The target is the flagella basal body P-ring formation protein FlgA, from Enterobacterales.

Target sequence: MKPDIYLPVIVAKNTLERGAVISPSDIELKKRNISSSRAGVITNPDEVVGLTVKRRIRDLQPISPAQLDQPIMVDRGQRVVMIAEQDGIEARTMGEAMKKGRKGDMIKVKNESSQRVVSAVVDNMGVVRMLYAPGQ

Starting binder sequence: SPDVEFKIRPKEIDNPEEMREVMMELKELLNLDDEDGDVSVHIGGDTFIFKQKNGDIDLDDLEKVFKFVFRQ

Computed backbone of the complex, before any changes:
Amino acid sequence: MKPDIYLPVIVAKNTLERGAVISPSDIELKKRNISSSRAGVITNPDEVVGLTVKRRIRDLQPISPAQLDQPIMVDRGQRVVMIAEQDGIEARTMGEAMKKGRKGDMIKVKNESSQRVVSAVVDNMGVVRMLYAPGQ
Amino acid sequence: SPDVEFKIRPKEIDNPEEMREVMMELKELLNLDDEDGDVSVHIGGDTFIFKQKNGDIDLDDLEKVFKFVFRQ
């Protein structure tokens, strides 16, 4: 016997057409049975607000990640902020993205000062984060 | 403008030697560990600007910042 599992998940309050940018007023949390959900669900409004709809989302339906378009956050040649953080200290410097990327993409970035190329992960609009080396 | 900018949360670091060590590690990750120029440090709402030579951050400068910020 499979247990019923209900979670508050993000649902659309109104039908959202492809190309719409989701606002807080477009969504609400509703308890839904997720026991058979294969498309995935979203439980945090911050993961949805500001994203563009890739496929129509019907009203009163849970929003899945597959229905959302992840925006291009850095373009090739764009000046970006390079961030490294450890132990309550954040370091920032400027670089140039060597290819376009969406949040979570690993791209090469040229440090403006040193002109050296390093790999970084796209974190936000115009922002990349450095990966920590193992053994730190 | 500075070549690298540090933001420091004072509740998480209270030791200038440790602060310097972490700052040098972060500079290495950013590929700045041998650069000259200005370093900006933001801590406790204050901003301090240091000169670095050959990538080195002077511990005496950090100790002065610590004494100013953590006098209490």

Every structure and effect described here comes from computational prediction, not measurement.

## Mutant 1

Q: What is the binding outcome of changing the binder's Asp34 to Ser?

A: Greatly impaired binding is predicted. Asp34, in a loop, forms a salt bridge with the target's Arg116. Serine lacks the charge, a likely cause, though the mutant cannot be placed reliably on the target.

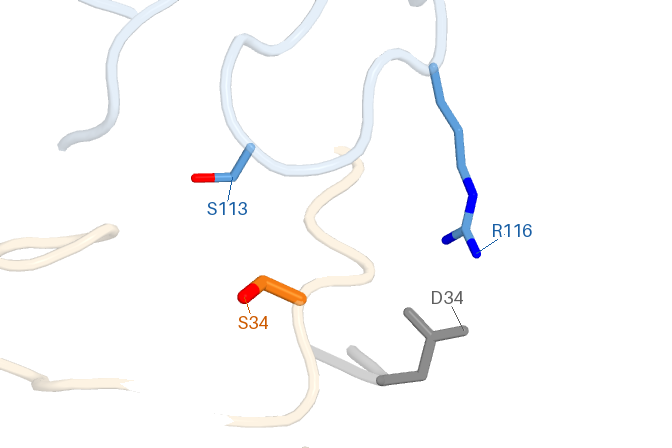
Asp34 to Ser, overlaid on the earlier pose near Ser113 and Arg116, with the old side chain gray, the new one orange and target residues blue. Only one of the repeated predictions is pictured each time, with dashes for its possible hydrogen bonds; the discussion ignores those that don't recur across predictions.

## Mutant 2

Q: Weaker or stronger: the binder with Leu26 to Met?

A: Much weaker, by prediction. From the first helix, Leu26 rests against the target's Ala84, Glu85, Ile89 and Ala91. The mutant's pose is uncertain, but flexible methionine may fill this largely nonpolar patch less snugly.

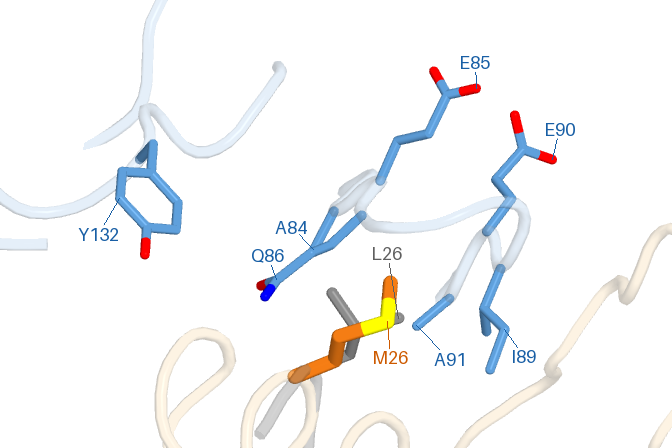
Leu26 to Met, with the target's Ala84, Glu85, Ile89 and Ala91.

## Mutant 3

Q: What does Lys7 to Ala do to the interaction?

A: It is predicted to loosen it greatly, leaving no dependable pose. Lys7, in the first strand, pairs backbone to backbone with the target's Glu90. Alanine could keep that bonding, so its low preference for strands may be to blame.

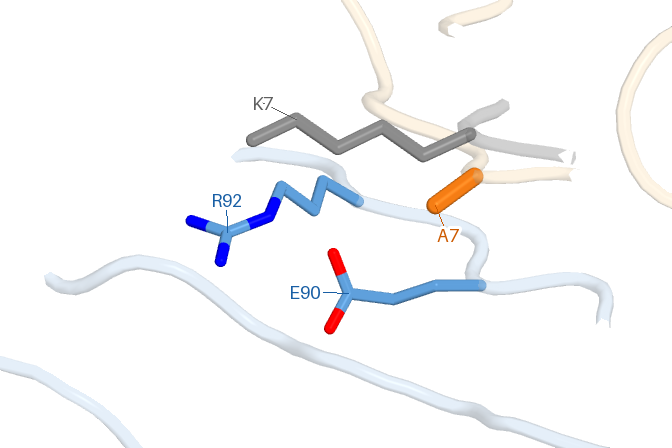
Lys7 to Ala, overlaid on the earlier pose beside the target's Glu90 and Arg92.

## Mutant 4

Q: Is the Asp34 to Ala mutant likely to gain or lose affinity?

A: It is expected to lose a great deal. Its placement is unclear, but like serine, alanine cannot form the loop's salt bridge with the target's Arg116.

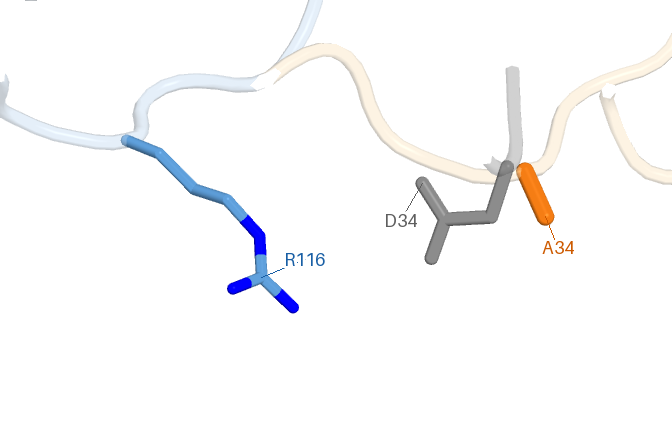
Asp34 to Ala, with the target's Arg116.

## Mutant 5

Q: How would you describe the impact of Glu5 to Gly on binding?

A: Strongly negative, as modelled, with no trustworthy pose. Glu5 pairs through its backbone with the target's Arg92. Glycine may make the strand too flexible, and it removes a negative charge near that arginine.

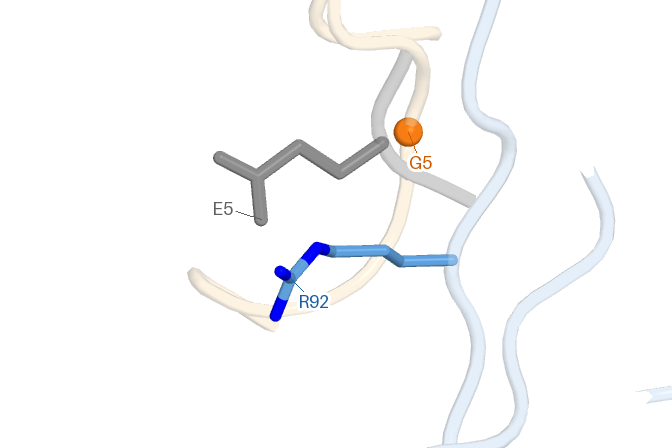
Glu5 to Gly, with the target's Arg92.

## Mutant 6

Q: How does binding fare with Leu29 to Phe?

A: Impaired binding is predicted. Leu29, in the first helix, touches the target's Ala84 and Tyr132. The new contacts are uncertain, but a rigid ring may fit poorly there.

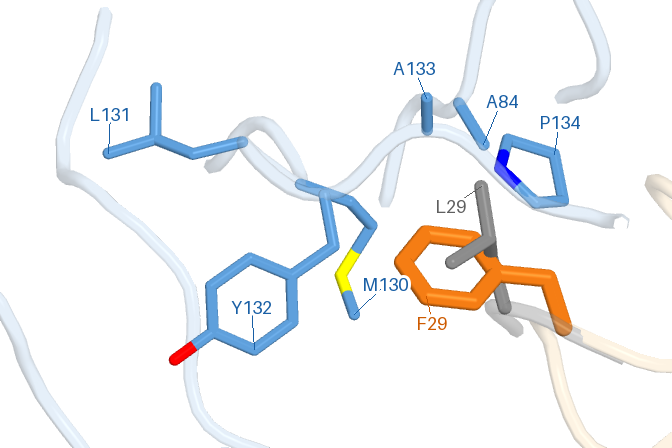
Leu29 to Phe, near the target's Ala84, Met130 and Tyr132.

## Mutant 7

Q: Is the binder weaker or stronger with Leu26 to Phe?

A: Much weaker in the prediction, and without a credible pose. With methionine also faring badly, the target's patch around Ala84, Ile89 and Ala91 seems to need leucine's shape as well as its hydrophobicity.

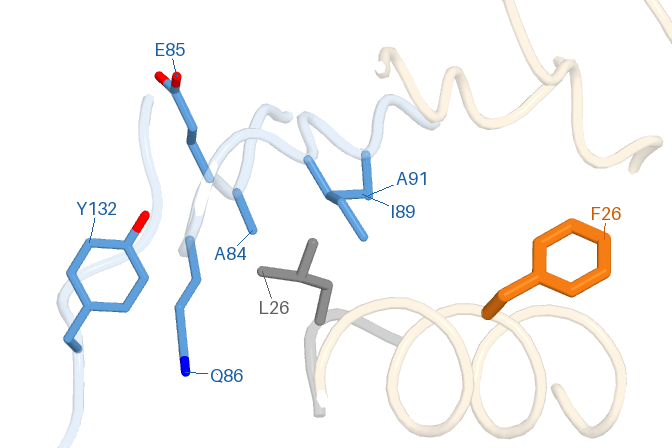
Leu26 to Phe, overlaid on the earlier pose near the target's Ala84, Ile89 and Ala91.

## Mutant 8

Q: What does Val22 to Thr do to the interaction?

A: It is predicted to tighten it, making this the best design so far. Both residues lean from the first helix onto the target's Gln86 and Ile89, so the contacts do not explain the gain. Threonine keeps valine's shape, and its hydroxyl may suit this partly polar spot.

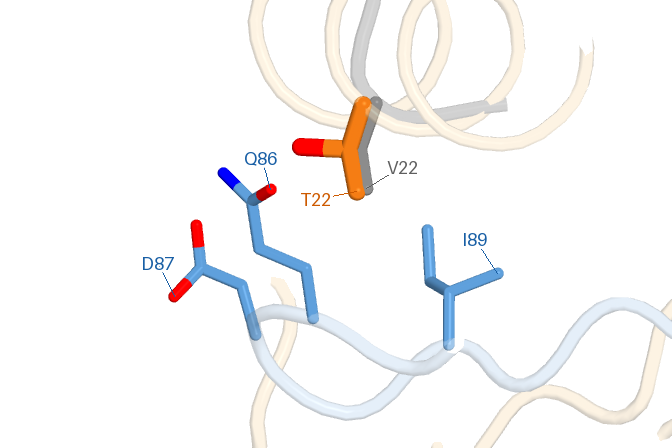
Val22 to Thr, with the target's Gln86, Asp87 and Ile89.

## Mutant 9

Q: With Thr22 carried forward, is Leu29 to Ile likely to gain or lose affinity?

A: A large loss is expected. Leu29 touches the target's Ala84 in the best design so far, while the mutant has no reliable placement. Isoleucine branches closer to the backbone, which may suit both the helix and this surface less well.

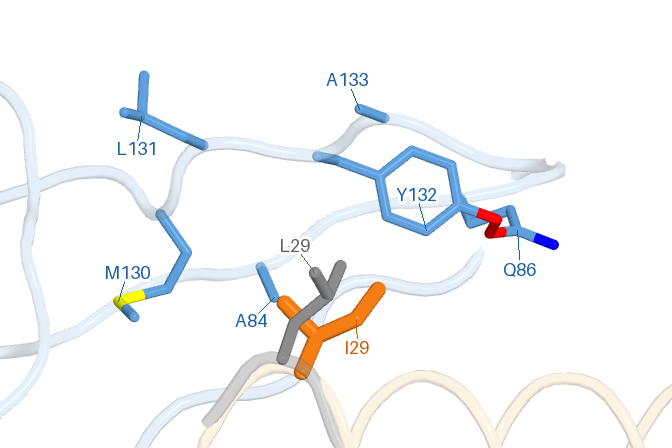
Leu29 to Ile, near the target's Ala84, Met130 and Tyr132.

## Mutant 10

Q: What impact does Asn31 to Glu have on binding?

A: Negligible, by prediction, so it is not kept. Both loop residues hydrogen bond through the backbone to the target's Ser114 and lie against Arg116 and Val118. The binder's Asp33 replaces its Glu35 against Ser114, and its Asp34 loses the salt bridge, which is evidently dispensable in this mutant.

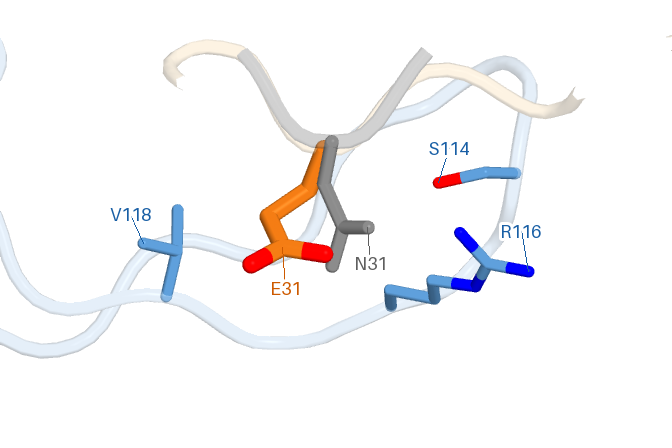
Asn31 to Glu, with the target's Ser114, Arg116 and Val118.

## Mutant 11

Q: What is the binding outcome of Asp34 to Met?

A: Severely impaired binding is predicted, with the pose in doubt. Methionine offers the target's Arg116 no countercharge. Small and large neutral replacements have now fared alike, suggesting that aspartate's charge matters, perhaps for the loop's shape too.

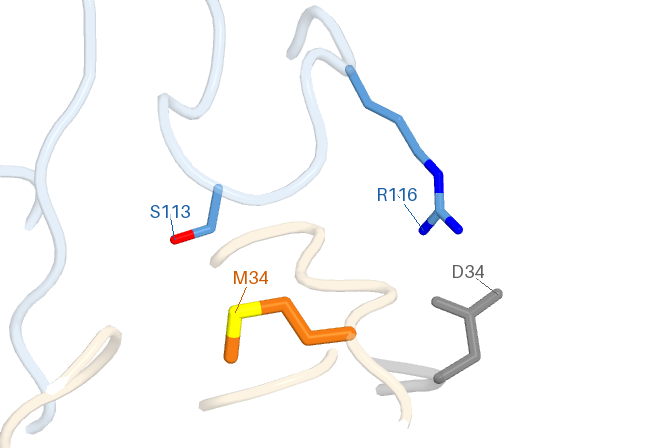
Asp34 to Met, overlaid on the earlier pose near the target's Ser113 and Arg116.

## Mutant 12

Q: Weaker or stronger: the binder with Glu5 to Arg?

A: Weaker, as computed. Backbone pairing with the target's Arg92 survives, the binder's Lys7 no longer sits near that like charge, and its Leu26 reaches the target's Gln86. None of this explains the loss, but a positive side chain may be unwelcome beside Arg92.

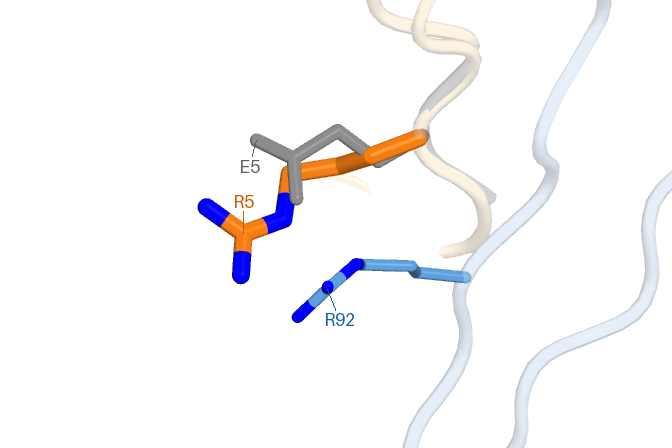
Glu5 to Arg, with the target's Arg92.

## Mutant 13

Q: What does Glu5 to Ile do to the interaction?

A: It is predicted to loosen it. Backbone pairing with the target's Arg92 again holds, and the binder's Leu26 again meets the target's Gln86. Since isoleucine suits strands, the missing negative charge is a plausible cause, shared with glycine and arginine.

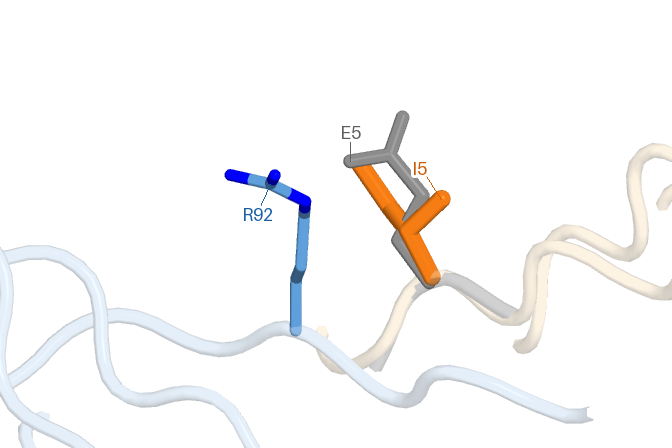
Glu5 to Ile, with the target's Arg92.

## Mutant 14

Q: Is the Arg9 to Asn mutant likely to gain or lose affinity?

A: It is expected to gain, and becomes the best design so far. This loop position gives up a salt bridge with the target's Glu85 but keeps its backbone bonding and contact with Gly88. The binder's Leu26 also touches the target's Gln86, as it does in some weaker mutants. The contacts leave the gain unexplained, though asparagine may suit the turn leaving the strand.

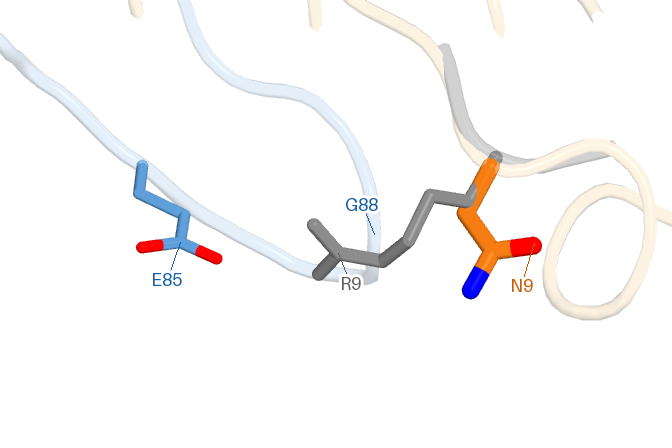
Arg9 to Asn, with the target's Glu85 and Gly88.

## Mutant 15

Q: With Thr22 and Asn9 in place, what impact does Glu25 to Asn have?

A: A negligible one is predicted, and the change is dropped. Glu25, in the first helix, hydrogen bonds to the target's Gln86, which the shorter asparagine only grazes. That bond apparently adds little.

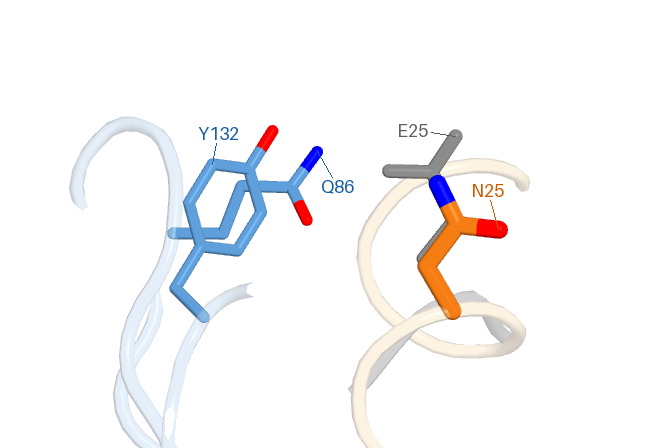
Glu25 to Asn, with the target's Gln86 and Tyr132.

## Mutant 16

Q: How does binding fare with Asn31 to Gly?

A: Improved binding is predicted, giving a new best design so far. Glycine keeps the backbone bond to the target's Ser114, but loses asparagine's hydrogen bond to Arg116 and its packing against Arg116 and Val118.

The binder's Asp3, Leu29 and Leu30 gain contact with the target's Ser113, Met130 and Ile83, respectively, while its Leu26, Leu32 and Glu35 part from Gln86, Thr93 and Ser114. Glycine's backbone freedom may let the end of the helix settle better.

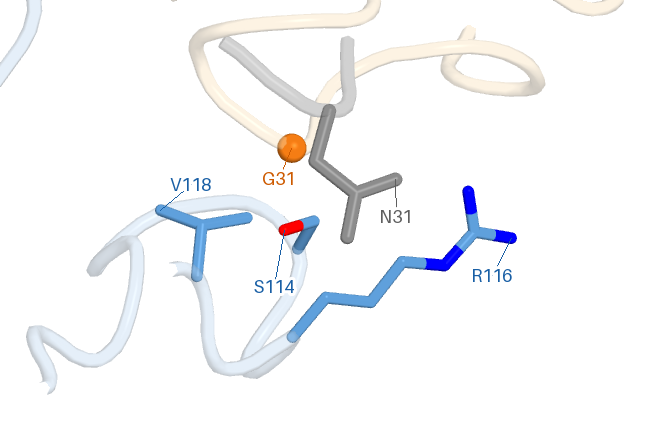
Asn31 to Gly, with the target's Ser114, Arg116 and Val118.

## Mutant 17

Q: With Gly31 also carried forward, is the binder weaker or stronger with Leu29 to Met?

A: Neither, by prediction, so leucine stays. Methionine keeps contact with the target's Ala84 and Met130 but not Tyr132. The binder's Leu26 regains the target's Gln86, and its Asp33 settles against the target's Arg116 as Asp34's salt bridge goes. A flexible chain may adapt here better than phenylalanine or isoleucine, although those were tried in earlier designs.

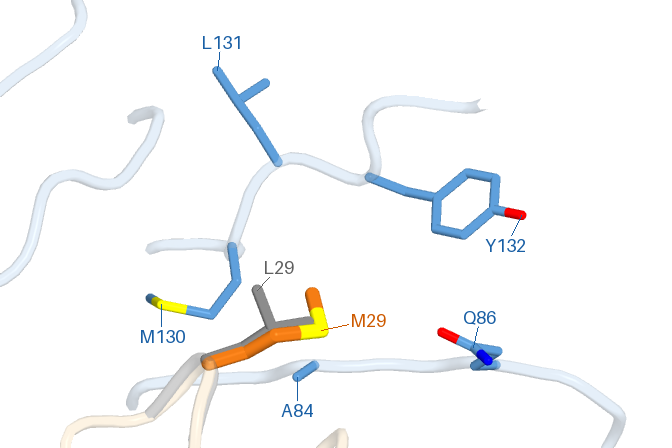
Leu29 to Met, near the target's Ala84, Met130 and Tyr132.

## Mutant 18

Q: What does Leu32 to Tyr do to the interaction?

A: It is predicted to loosen it. Leu32, in the loop, touches the target's Asn111. Tyrosine keeps that contact, hydrogen bonds to Thr93 and reaches Ser113 and Ser114. The binder's Asp33 comes against the target's Arg116 while its Asp34 loses the salt bridge, but the same shift is tolerated with Met29. The ring may instead strain the loop, despite its extra contacts.

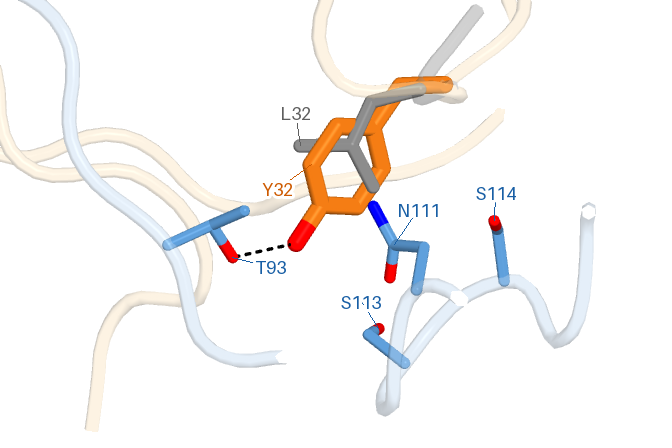
Leu32 to Tyr, with the target's Thr93, Asn111, Ser113 and Ser114.

## Mutant 19

Q: Is the Lys7 to Thr mutant likely to gain or lose affinity?

A: Neither: affinity is expected to hold, and lysine stays. Backbone pairing with the target's Glu90 persists, and the binder's Asp33 and Glu35 gain contact with the target's Arg116 and Ser114, respectively. Threonine favors strands, so set beside the earlier alanine result, it suggests that strand support matters more here than charge.

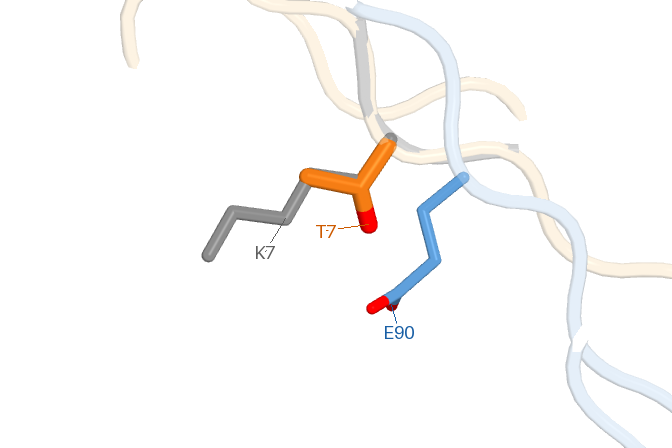
Lys7 to Thr, with the target's Glu90.

## What the target wants

The best design overall combines Val22 to Thr, Arg9 to Asn and Asn31 to Gly, and is predicted to bind far better than the start, in a well-defined pose.

Final binder sequence: SPDVEFKINPKEIDNPEEMRETMMELKELLGLDDEDGDVSVHIGGDTFIFKQKNGDIDLDDLEKVFKFVFRQ

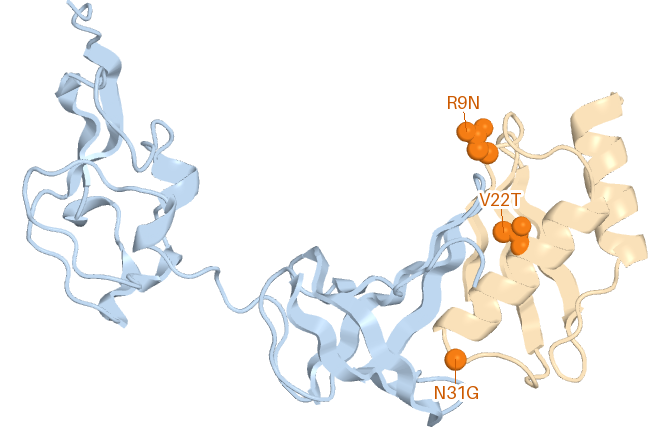
The final complex, with the target pale blue, the binder pale orange and the changed side chains as orange spheres.

The predictions favor a binder whose backbone at positions 5, 7 and 9 pairs with the target's Arg92, Glu90 and Gly88. They prefer glutamate at 5, lysine or threonine at 7, and asparagine over arginine at 9.

They also favor nonpolar cover for the target's Ala84, Ile89, Ala91 and Met130, supplied by the binder's Phe6, Ile8, Ile13, Met23, Leu26, Leu29 and Leu30. Of those, only 26 and 29 were varied: 26 prefers leucine, and 29 accepts leucine or methionine. Threonine suits the partly polar site at 22, while Glu25's hydrogen bond seems optional.

In the binder's following loop, the predictions favor Gly31, Leu32 and an acidic pair, Asp33 and Asp34, facing the target's Arg116. They argue against neutral replacements at 34, aromatic rings at 26, 29 or 32, methionine at 26, isoleucine at 29, alanine at 7, and loss of the glutamate at 5.